Mutations in a minibinder against nucleoside-triphosphatase DRJ64_10935

The target is nucleoside-triphosphatase DRJ64_10935 from a Thermoprotei archaeon.

Target sequence: MYTVKNFLVTGRPGVGKTTCIMRIVSLLREKGRSVDGFITREERRGNRRVGFKIVSLGDNKEDYLASIWFRDGPRVGKYVVNLKALESIGVKAIIRALEASDVIVIDEIGPMELFSSIFQDEVLKALDSKKAVLASIHFKASRYPFSRKILERKDIRIYELKVVNRETIYLKIARDILETLNILSK

Starting binder sequence: MSIQQIYIQYVRMVIRLEIVLEKILRSGGEERRRLKRKAIRLYRDIVRFLRRHRRKIERYLRQ

This is the structural model for those sequences.
């Protein structure tokens, strides 16, 4: 018998996955649990999305993950990905969390992040670890071989965030994580 | 071990050393001394790892 310890949030772009994750992080921290990892945020200029920032939850360091103005790096649509920022902030936060936190946050397992083979390897280490993982996964994940294999794992629980549930589902997810953390501590 | 796997593992080891070095900067007393010993061990692990794979790395770079 094994414990499901990997909690994945999916949903359409813009539905509020990062907000949901941060609400969960706040609840976990209120209950005395240590949380590390990273989130991503859109960067906008008026109505126009111009890029994304990556933010470390453990030390609050941040940098641009991707931008329409970058020139050097892999591309997802109009955005050029800053692999150095992904690795120096995001991968580093996963490695730090694996060593020292109760919960590992990965927001997002998505097309920009998947350009890094180091990121893919650290995601698998986190999912295979004894630590609880709270992650978002992009809504077209089944189209990507790496992400599809994650969706096929037996040790995950997937929650679809929708407009109708986004004000309440984070409570259920936080409760599920806290219950699992009590089991893992045994 | 492929050259890509060597690179990934090397980067992971360097990141781990970096995390410890940052902790040293914020530490004092006995904790600082313990962290310094950990940093030395991590550094030595990197050196040994590169020596273990020296032939493959050099072969790749000389192609």
């Amino acid at each position: 018998m094994y414990t499901v310890k990997n909690f994945l949030v999916t949903g359409r772009p813009g539905v509020g996955k990062t907000t949901c994750i941060m609400r969960i992080v706040s609840l976990l921290r209120e209950k005395g649990r240590s949380v590390d990892g990273f989130i991503t945020r859109e960067e906008r200029r008026g109505n126009r999305r111009v890029g994304f920032k990556i933010v470390s939850l453990g030390d609050n360091k941040e940098d641009y993950l991707a931008s329409i103005w970058f020139r050097d790096g892999p591309r997802v649509g109009k955005y050029v990905v800053n692999l150095k920022a992904l690795e120096s902030i995001g991968v580093k936060a996963i490695i730090r969390a694996l060593e020292a936190s109760d919960v590992i946050v990965i927001d997002e397992i998505g097309p920009m992040e998947l350009f890094s083979s180091i990121f893919q390897d650290e995601v698998l280490k986190a999912l295979d670890s004894k630590k609880a993982v709270l992650a978002s996964i992009h809504f077209k994940a089944s189209r990507y071989p790496f992400s599809r294999k994650i969706l096929e794992r037996k040790d995950i629980r997937i929650y679809e965030l929708k407009v109708v549930n986004r004000e309440t589902i984070y409570l259920k997810i936080a409760r599920d994580i806290l219950e699992t953390l009590n089991i893992l501590s045994k | 071990m492929s050259i890509q796997q060597i690179y990934i593992q090397y980067v992971r080891m360097v990141i781990r050393l970096e995390i410890v070095l940052e902790k040293i900067l914020r530490s004092g007393g006995e904790e600082r001394r313990r962290l310094k010993r950990k940093a030395i061990r991590l550094y030595r692990d990197i050196v040994r790892f590169l020596r273990r794979h020296r032939r493959k790395i050099e072969r790749y770079l000389r192609q």

All structures and binding outcomes described here are computed predictions, and none comes from a laboratory measurement.

1. The first candidate carries Y7R. In the starting design, which serves as the current lead, Y7 lies in the binder's first helix and rests against target I118. Predicted binding after Y7R is on par with that of the lead. The arginine gives up the I118 contact and forms a salt bridge with target E87, so the new ion pair appears to be an even trade for the lost packing. The mutation is not retained.

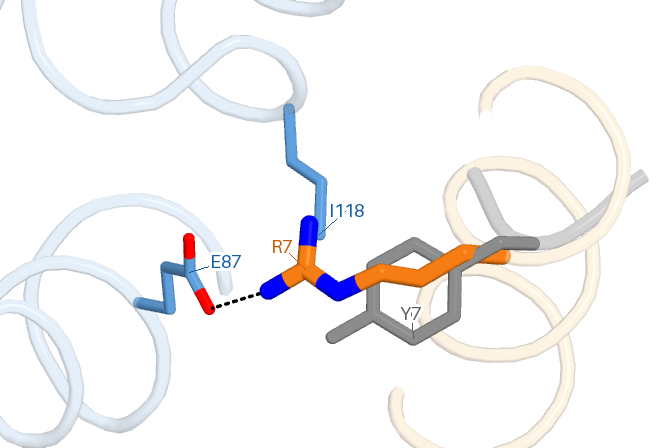
Binder mutation Y7R with target E87 and I118, the old side chain in gray, the new one in orange and target residues in blue. Each close-up shows one of several predicted models, with close polar atoms joined by dashes; a bond that most other predictions lack is treated as absent in the text.

2. This candidate combines R12K, E18D and E22S, all in the first helix. Binder R12 forms salt bridges with target D121 and E122 and leans on E122 and the like-charged K125. Binder E18 pairs with target K92, while E22 pairs with target K61 and K92 and sits near the like-charged D59. After these mutations, the binder is predicted to hold the target far more loosely than the current lead does. No reliable bound arrangement emerges. Each replacement is shorter and serine is uncharged, so several ion pairs may fail together, though the loss cannot be assigned to any one mutation.

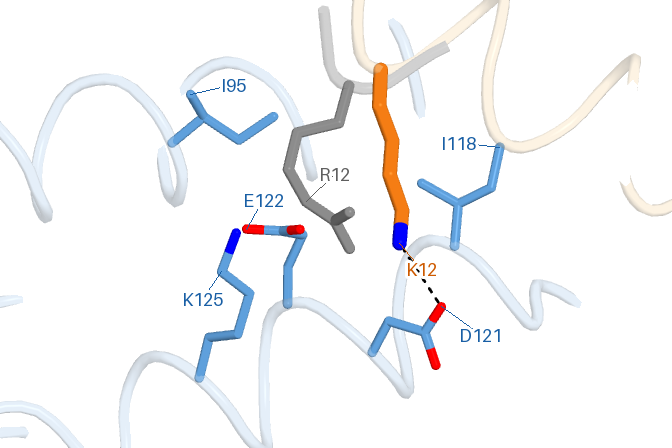
Binder mutation R12K with target I95, I118, D121, E122 and K125.

3. Next come Q4L, R12N and E18Y. Binder Q4, early in the first helix, only grazes target S117, whereas R12 and E18 make the salt bridges just described. Introduced together, the mutations severely impair predicted binding, and the binder's position on the target becomes uncertain. Neither asparagine nor tyrosine can supply the original charge, which offers a plausible explanation, but a contribution from L4 cannot be excluded.

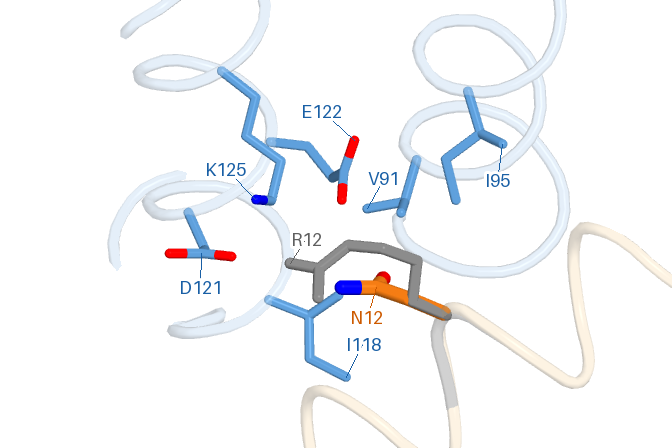
Binder mutation R12N, overlaid on the earlier design's pose, with target V91, I95, I118, D121, E122 and K125.

4. The mutations here are I8F, E18P and E22Y. Binder I8, also in the first helix, lies against target S117, I118 and D121, and both glutamates pair with target K92. With this set, predicted binding gets much worse, and no dependable complex is obtained. Proline lacks the backbone hydrogen needed within a helix and may distort it. The removal of both acids and the added bulk at position 8 are other possible causes.

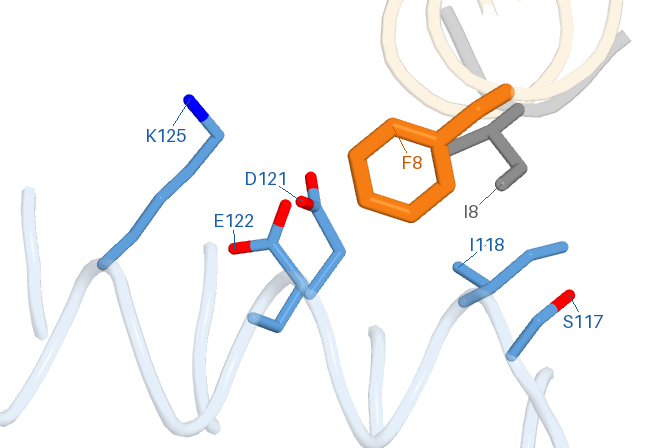
Binder mutation I8F, overlaid on the earlier design's pose, with target S117, I118, D121, E122 and K125.

5. This candidate brings together I8V, I15F and E22Q. Binder I15, midway along the first helix, nestles against K92 and I95 in a target helix. Binder I8 contacts the patch around target I118, and E22 bridges the two target lysines. Per the model, binding moves downward relative to the current lead. V8 keeps target I118 and D121 but loses S117, F15 spreads onto E87, S88 and V91 as well, and Q22 only brushes K61 and K92. The lost salt bridges may outweigh the broader contact, or the ring may fit poorly.

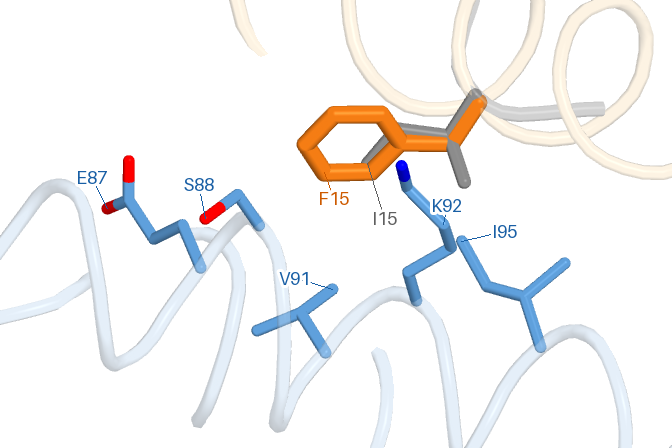
Binder mutation I15F with target E87, S88, V91, K92 and I95.

6. R12L, R16K and L42Q are introduced together. Binder R12 engages target D121, E122 and K125, and R16, a turn farther along, lightly touches target I95. L42, in the binder's second helix, makes no lasting target contact. Binding of this variant is expected to decrease sharply relative to the current lead, and its placement is unresolved. Removing the R12 salt bridges while also altering its neighbor may be too much for this sequence, and a polar residue at position 42 could weaken packing between the binder's helices.

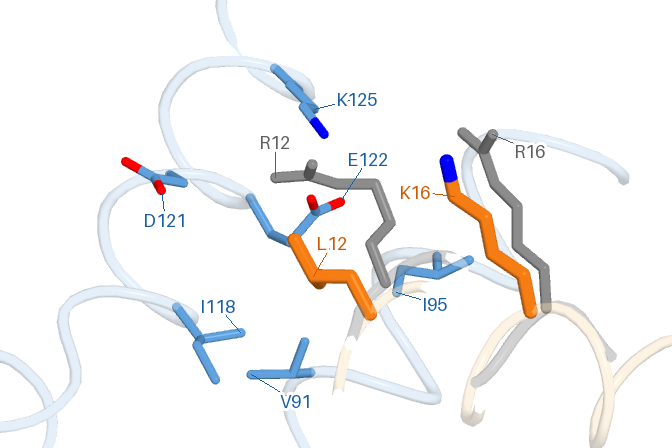
Binder mutations R12L and R16K with target V91, I95, I118, D121, E122 and K125.

7. The next set is I8A, I19T and K38R. Binder I8 sits against target S117, I118 and D121, and I19, in the same helix, against target K92, I95 and R96. Binder K38 reaches from the second helix to pair with target E99. Predicted binding is far worse than that of the current lead, with no trustworthy docking geometry. Threonine is smaller and more polar than isoleucine and may cover target I95 and the neighboring aliphatic stems poorly, although its effect is not separated from the others.

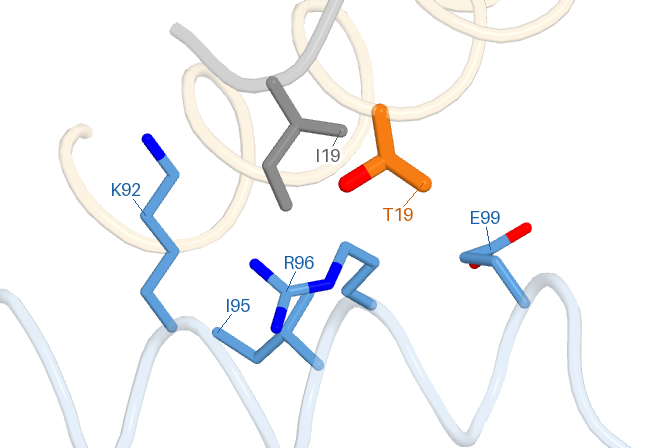
Binder mutation I19T with target K92, I95, R96 and E99.

8. This candidate has R12K, R16E and E22M. Binder R12 and E22 make salt bridges at separate ends of the contact region, and R16 grazes target I95 between them. After the change, the modelled hold on the target is much looser than the current lead's, and no definite binding mode appears. Methionine cannot form ion pairs with target K61 and K92, and E16 brings negative charge toward target E122. Either could add to any cost of R12K.

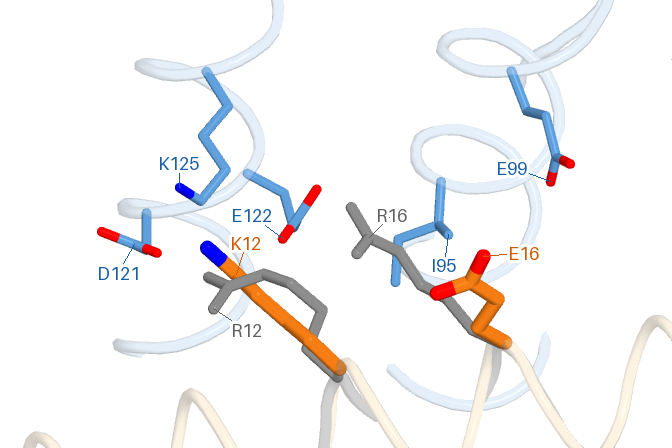
Binder mutations R12K and R16E, overlaid on the earlier design's pose, with target I95, E99, D121, E122 and K125.

9. Q4T is tried alone, at the binder position that just reaches target S117. The mutation impairs predicted binding. T4 has no persistent target contact, but losing so faint a touch hardly explains the result. Threonine branches next to the backbone and suits a helix less well than glutamine, which may contribute.

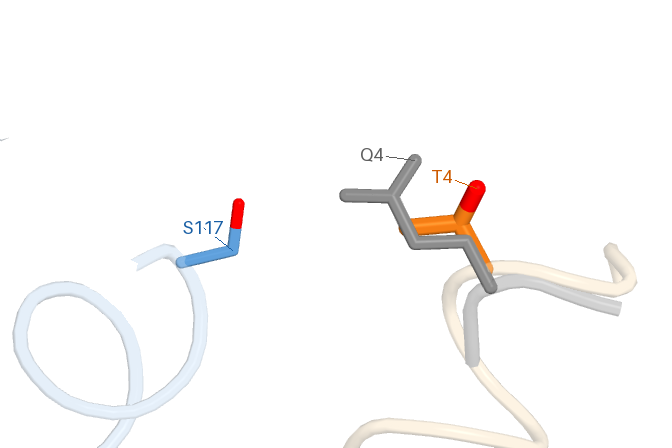
Binder mutation Q4T with target S117.

10. Here the binder receives R16L, I19K and E22L. R16 and I19 both meet target I95, I19 also lies along target K92 and R96, and E22 pairs with target K61 and K92. For this combination, predicted binding gets far worse, and the model settles on no convincing complex. A likely reading is electrostatic: K19 places a positive charge beside basic target residues just as L22 removes a compensating negative one.

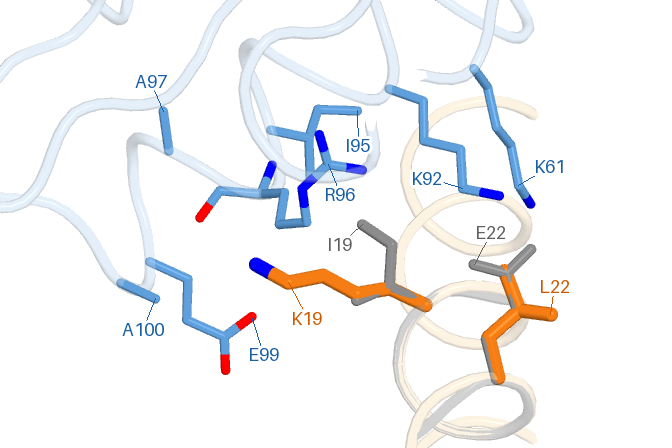
Binder mutations I19K and E22L, overlaid on the earlier design's pose, with target K61, K92, I95, R96, A97, E99 and A100.

11. R12H alone replaces the binder arginine that pairs with target D121 and E122. Computed binding moves steeply downward from the current lead, leaving the bound orientation in doubt. This single mutation shows that position 12 is sensitive in the starting sequence. Histidine, short and mostly neutral, probably reproduces neither the arginine's ion pairs nor the packing of its flexible stem.

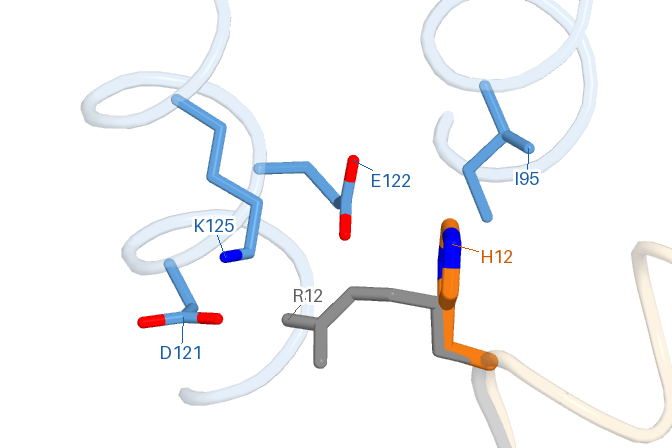
Binder mutation R12H, overlaid on the earlier design's pose, with target I95, D121, E122 and K125.

12. This candidate joins Y7R with I8G and Y60A. Binder Y7 and I8 both contact target I118, and I8 also meets S117 and D121. Y60, late in the second helix, has no regular target contact. Binding is expected to increase, and the candidate becomes the current lead with all three mutations. R7 again pairs with target E87, G8 only skims I118, and A60 remains outside the interface. Binder R12 now packs against target I118, losing its E122 salt bridge and its packing on K125, while binder R16 comes near K125. Since Y7R alone is neutral, the gain probably involves the other mutations or their combination. Room opened at position 8 may let the helix settle differently.

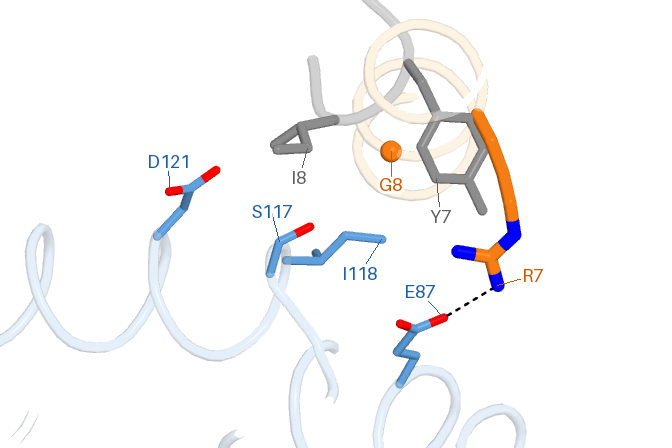
Binder mutations I8G and Y7R with target E87, S117, I118 and D121.

13. R16K alters the binder arginine that now lies near the like-charged target K125. Predicted binding is on par with that of the current lead, which stays unchanged. K16 lightly touches target I95, and binder R12 regains its E122 salt bridge while leaving I118. These shifts seem to cancel, and they suggest that positions 12 and 16 influence each other.

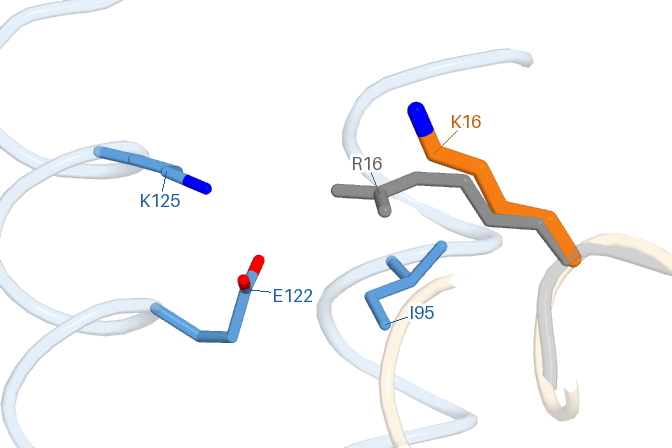
Binder mutation R16K with target I95, E122 and K125.

14. R12L is now tried alone. In the current lead, binder R12 rests on target I118, pairs with D121 and lies close to K125. After R12L, the binder is predicted to hold the target more tightly, and this candidate takes over as lead. L12 packs against target I118 and E122, and binder R16 gains a salt bridge with E122. Leucine plausibly suits the nonpolar I118 and removes one repulsion from K125, while R16 takes up the ion pairing. Candidate 6 also contains R12L, but it has I8, K16 and Q42, among other differences, so the benefit appears to depend on context.

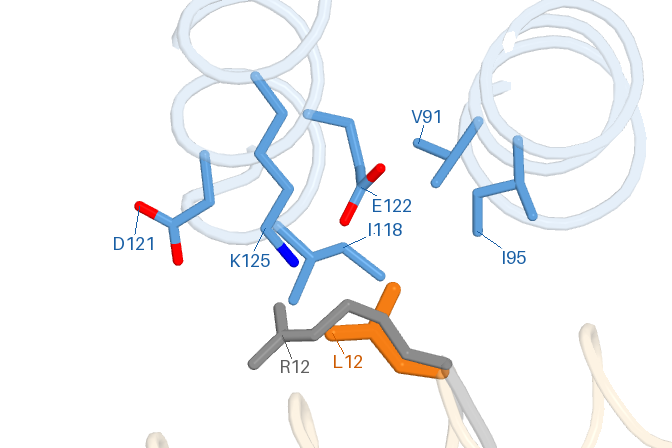
Binder mutation R12L with target V91, I95, I118, D121, E122 and K125.

15. R16M, E18Y and K23R all fall in the first helix. In the current lead, binder R16 pairs with target E122 near K125, E18 pairs with target K92, and K23 with target E99. Together the mutations greatly impair predicted binding, and no credible bound structure results. K23R preserves charge, so the loss of ion pairs at positions 16 and 18 is the likelier cause, though none of these mutations is tested alone.

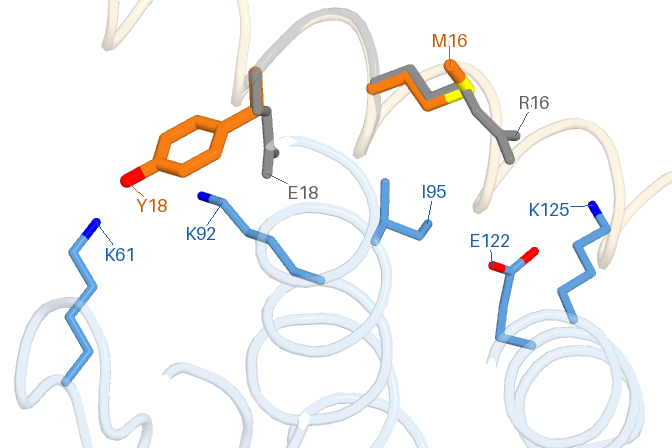
Binder mutations R16M and E18Y, overlaid on the earlier design's pose, with target K61, K92, I95, E122 and K125.

16. This candidate carries S2N, in the binder's opening loop, with Q4E and L25Q in the first helix. None of the three original residues touches the target consistently in the current lead. With these mutations, predicted binding gets better, and all three are kept. E4 makes slight contact with target S117, while N2 and Q25 stay clear of the interface. The contacts do not explain the gain. Glutamate near the start of a helix can stabilize it, but that is only a possibility here.

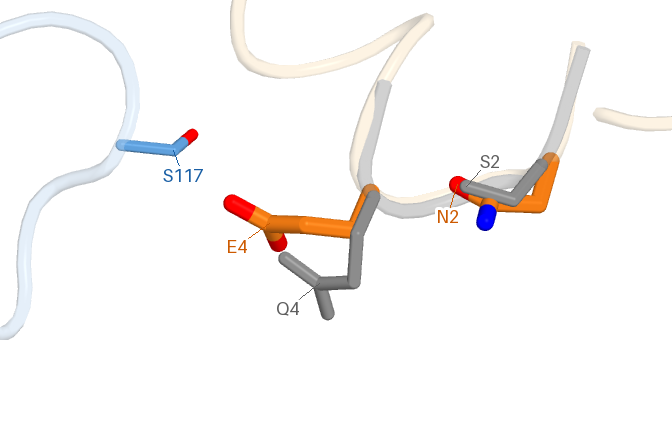
Binder mutations Q4E and S2N with target S117.

Candidate 16 is the best design overall, with a confidently modelled interface and predicted binding far better than the start. It carries S2N, Q4E, Y7R, I8G, R12L, L25Q and Y60A.

Final binder sequence: MNIEQIRGQYVLMVIRLEIVLEKIQRSGGEERRRLKRKAIRLYRDIVRFLRRHRRKIERALRQ

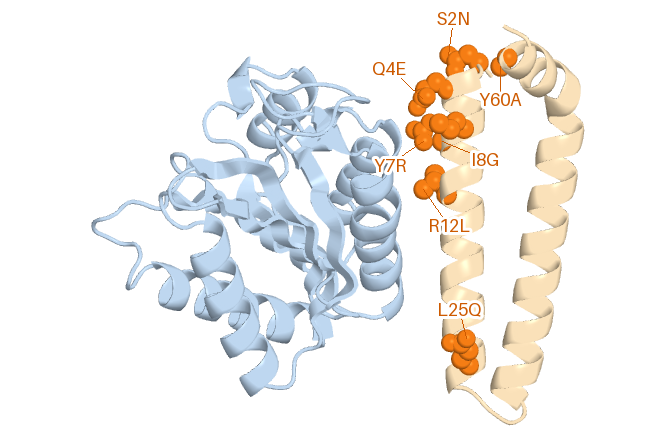
The final complex, with the target in pale blue, the binder in pale orange and side chains that differ from the start as orange spheres.

For this target, the predictions favor a single helix presenting a nonpolar stripe bordered by complementary charges. Binder V11 and L12 cover target I118, I15 meets V91, K92 and I95, and I19 meets K92, I95 and R96. Aliphatic side chains suit these positions, with leucine at 12 favored in the setting of G8 and R16. Acids at binder positions 18 and 22 pair with target K92, and the latter also with K61. Basic residues at binder positions 7, 16 and 23 pair with target E87, E122 and E99 respectively, although R7 brings no predicted gain by itself.

The predictions disfavor threonine at binder position 4 and histidine at 12, each tested alone in the starting sequence. On the weaker evidence of combined mutations, they also argue against replacing E18 or E22, putting an aromatic ring at 15 or a polar or basic residue at 19, removing the positive charge at 16, and placing proline within the binding helix.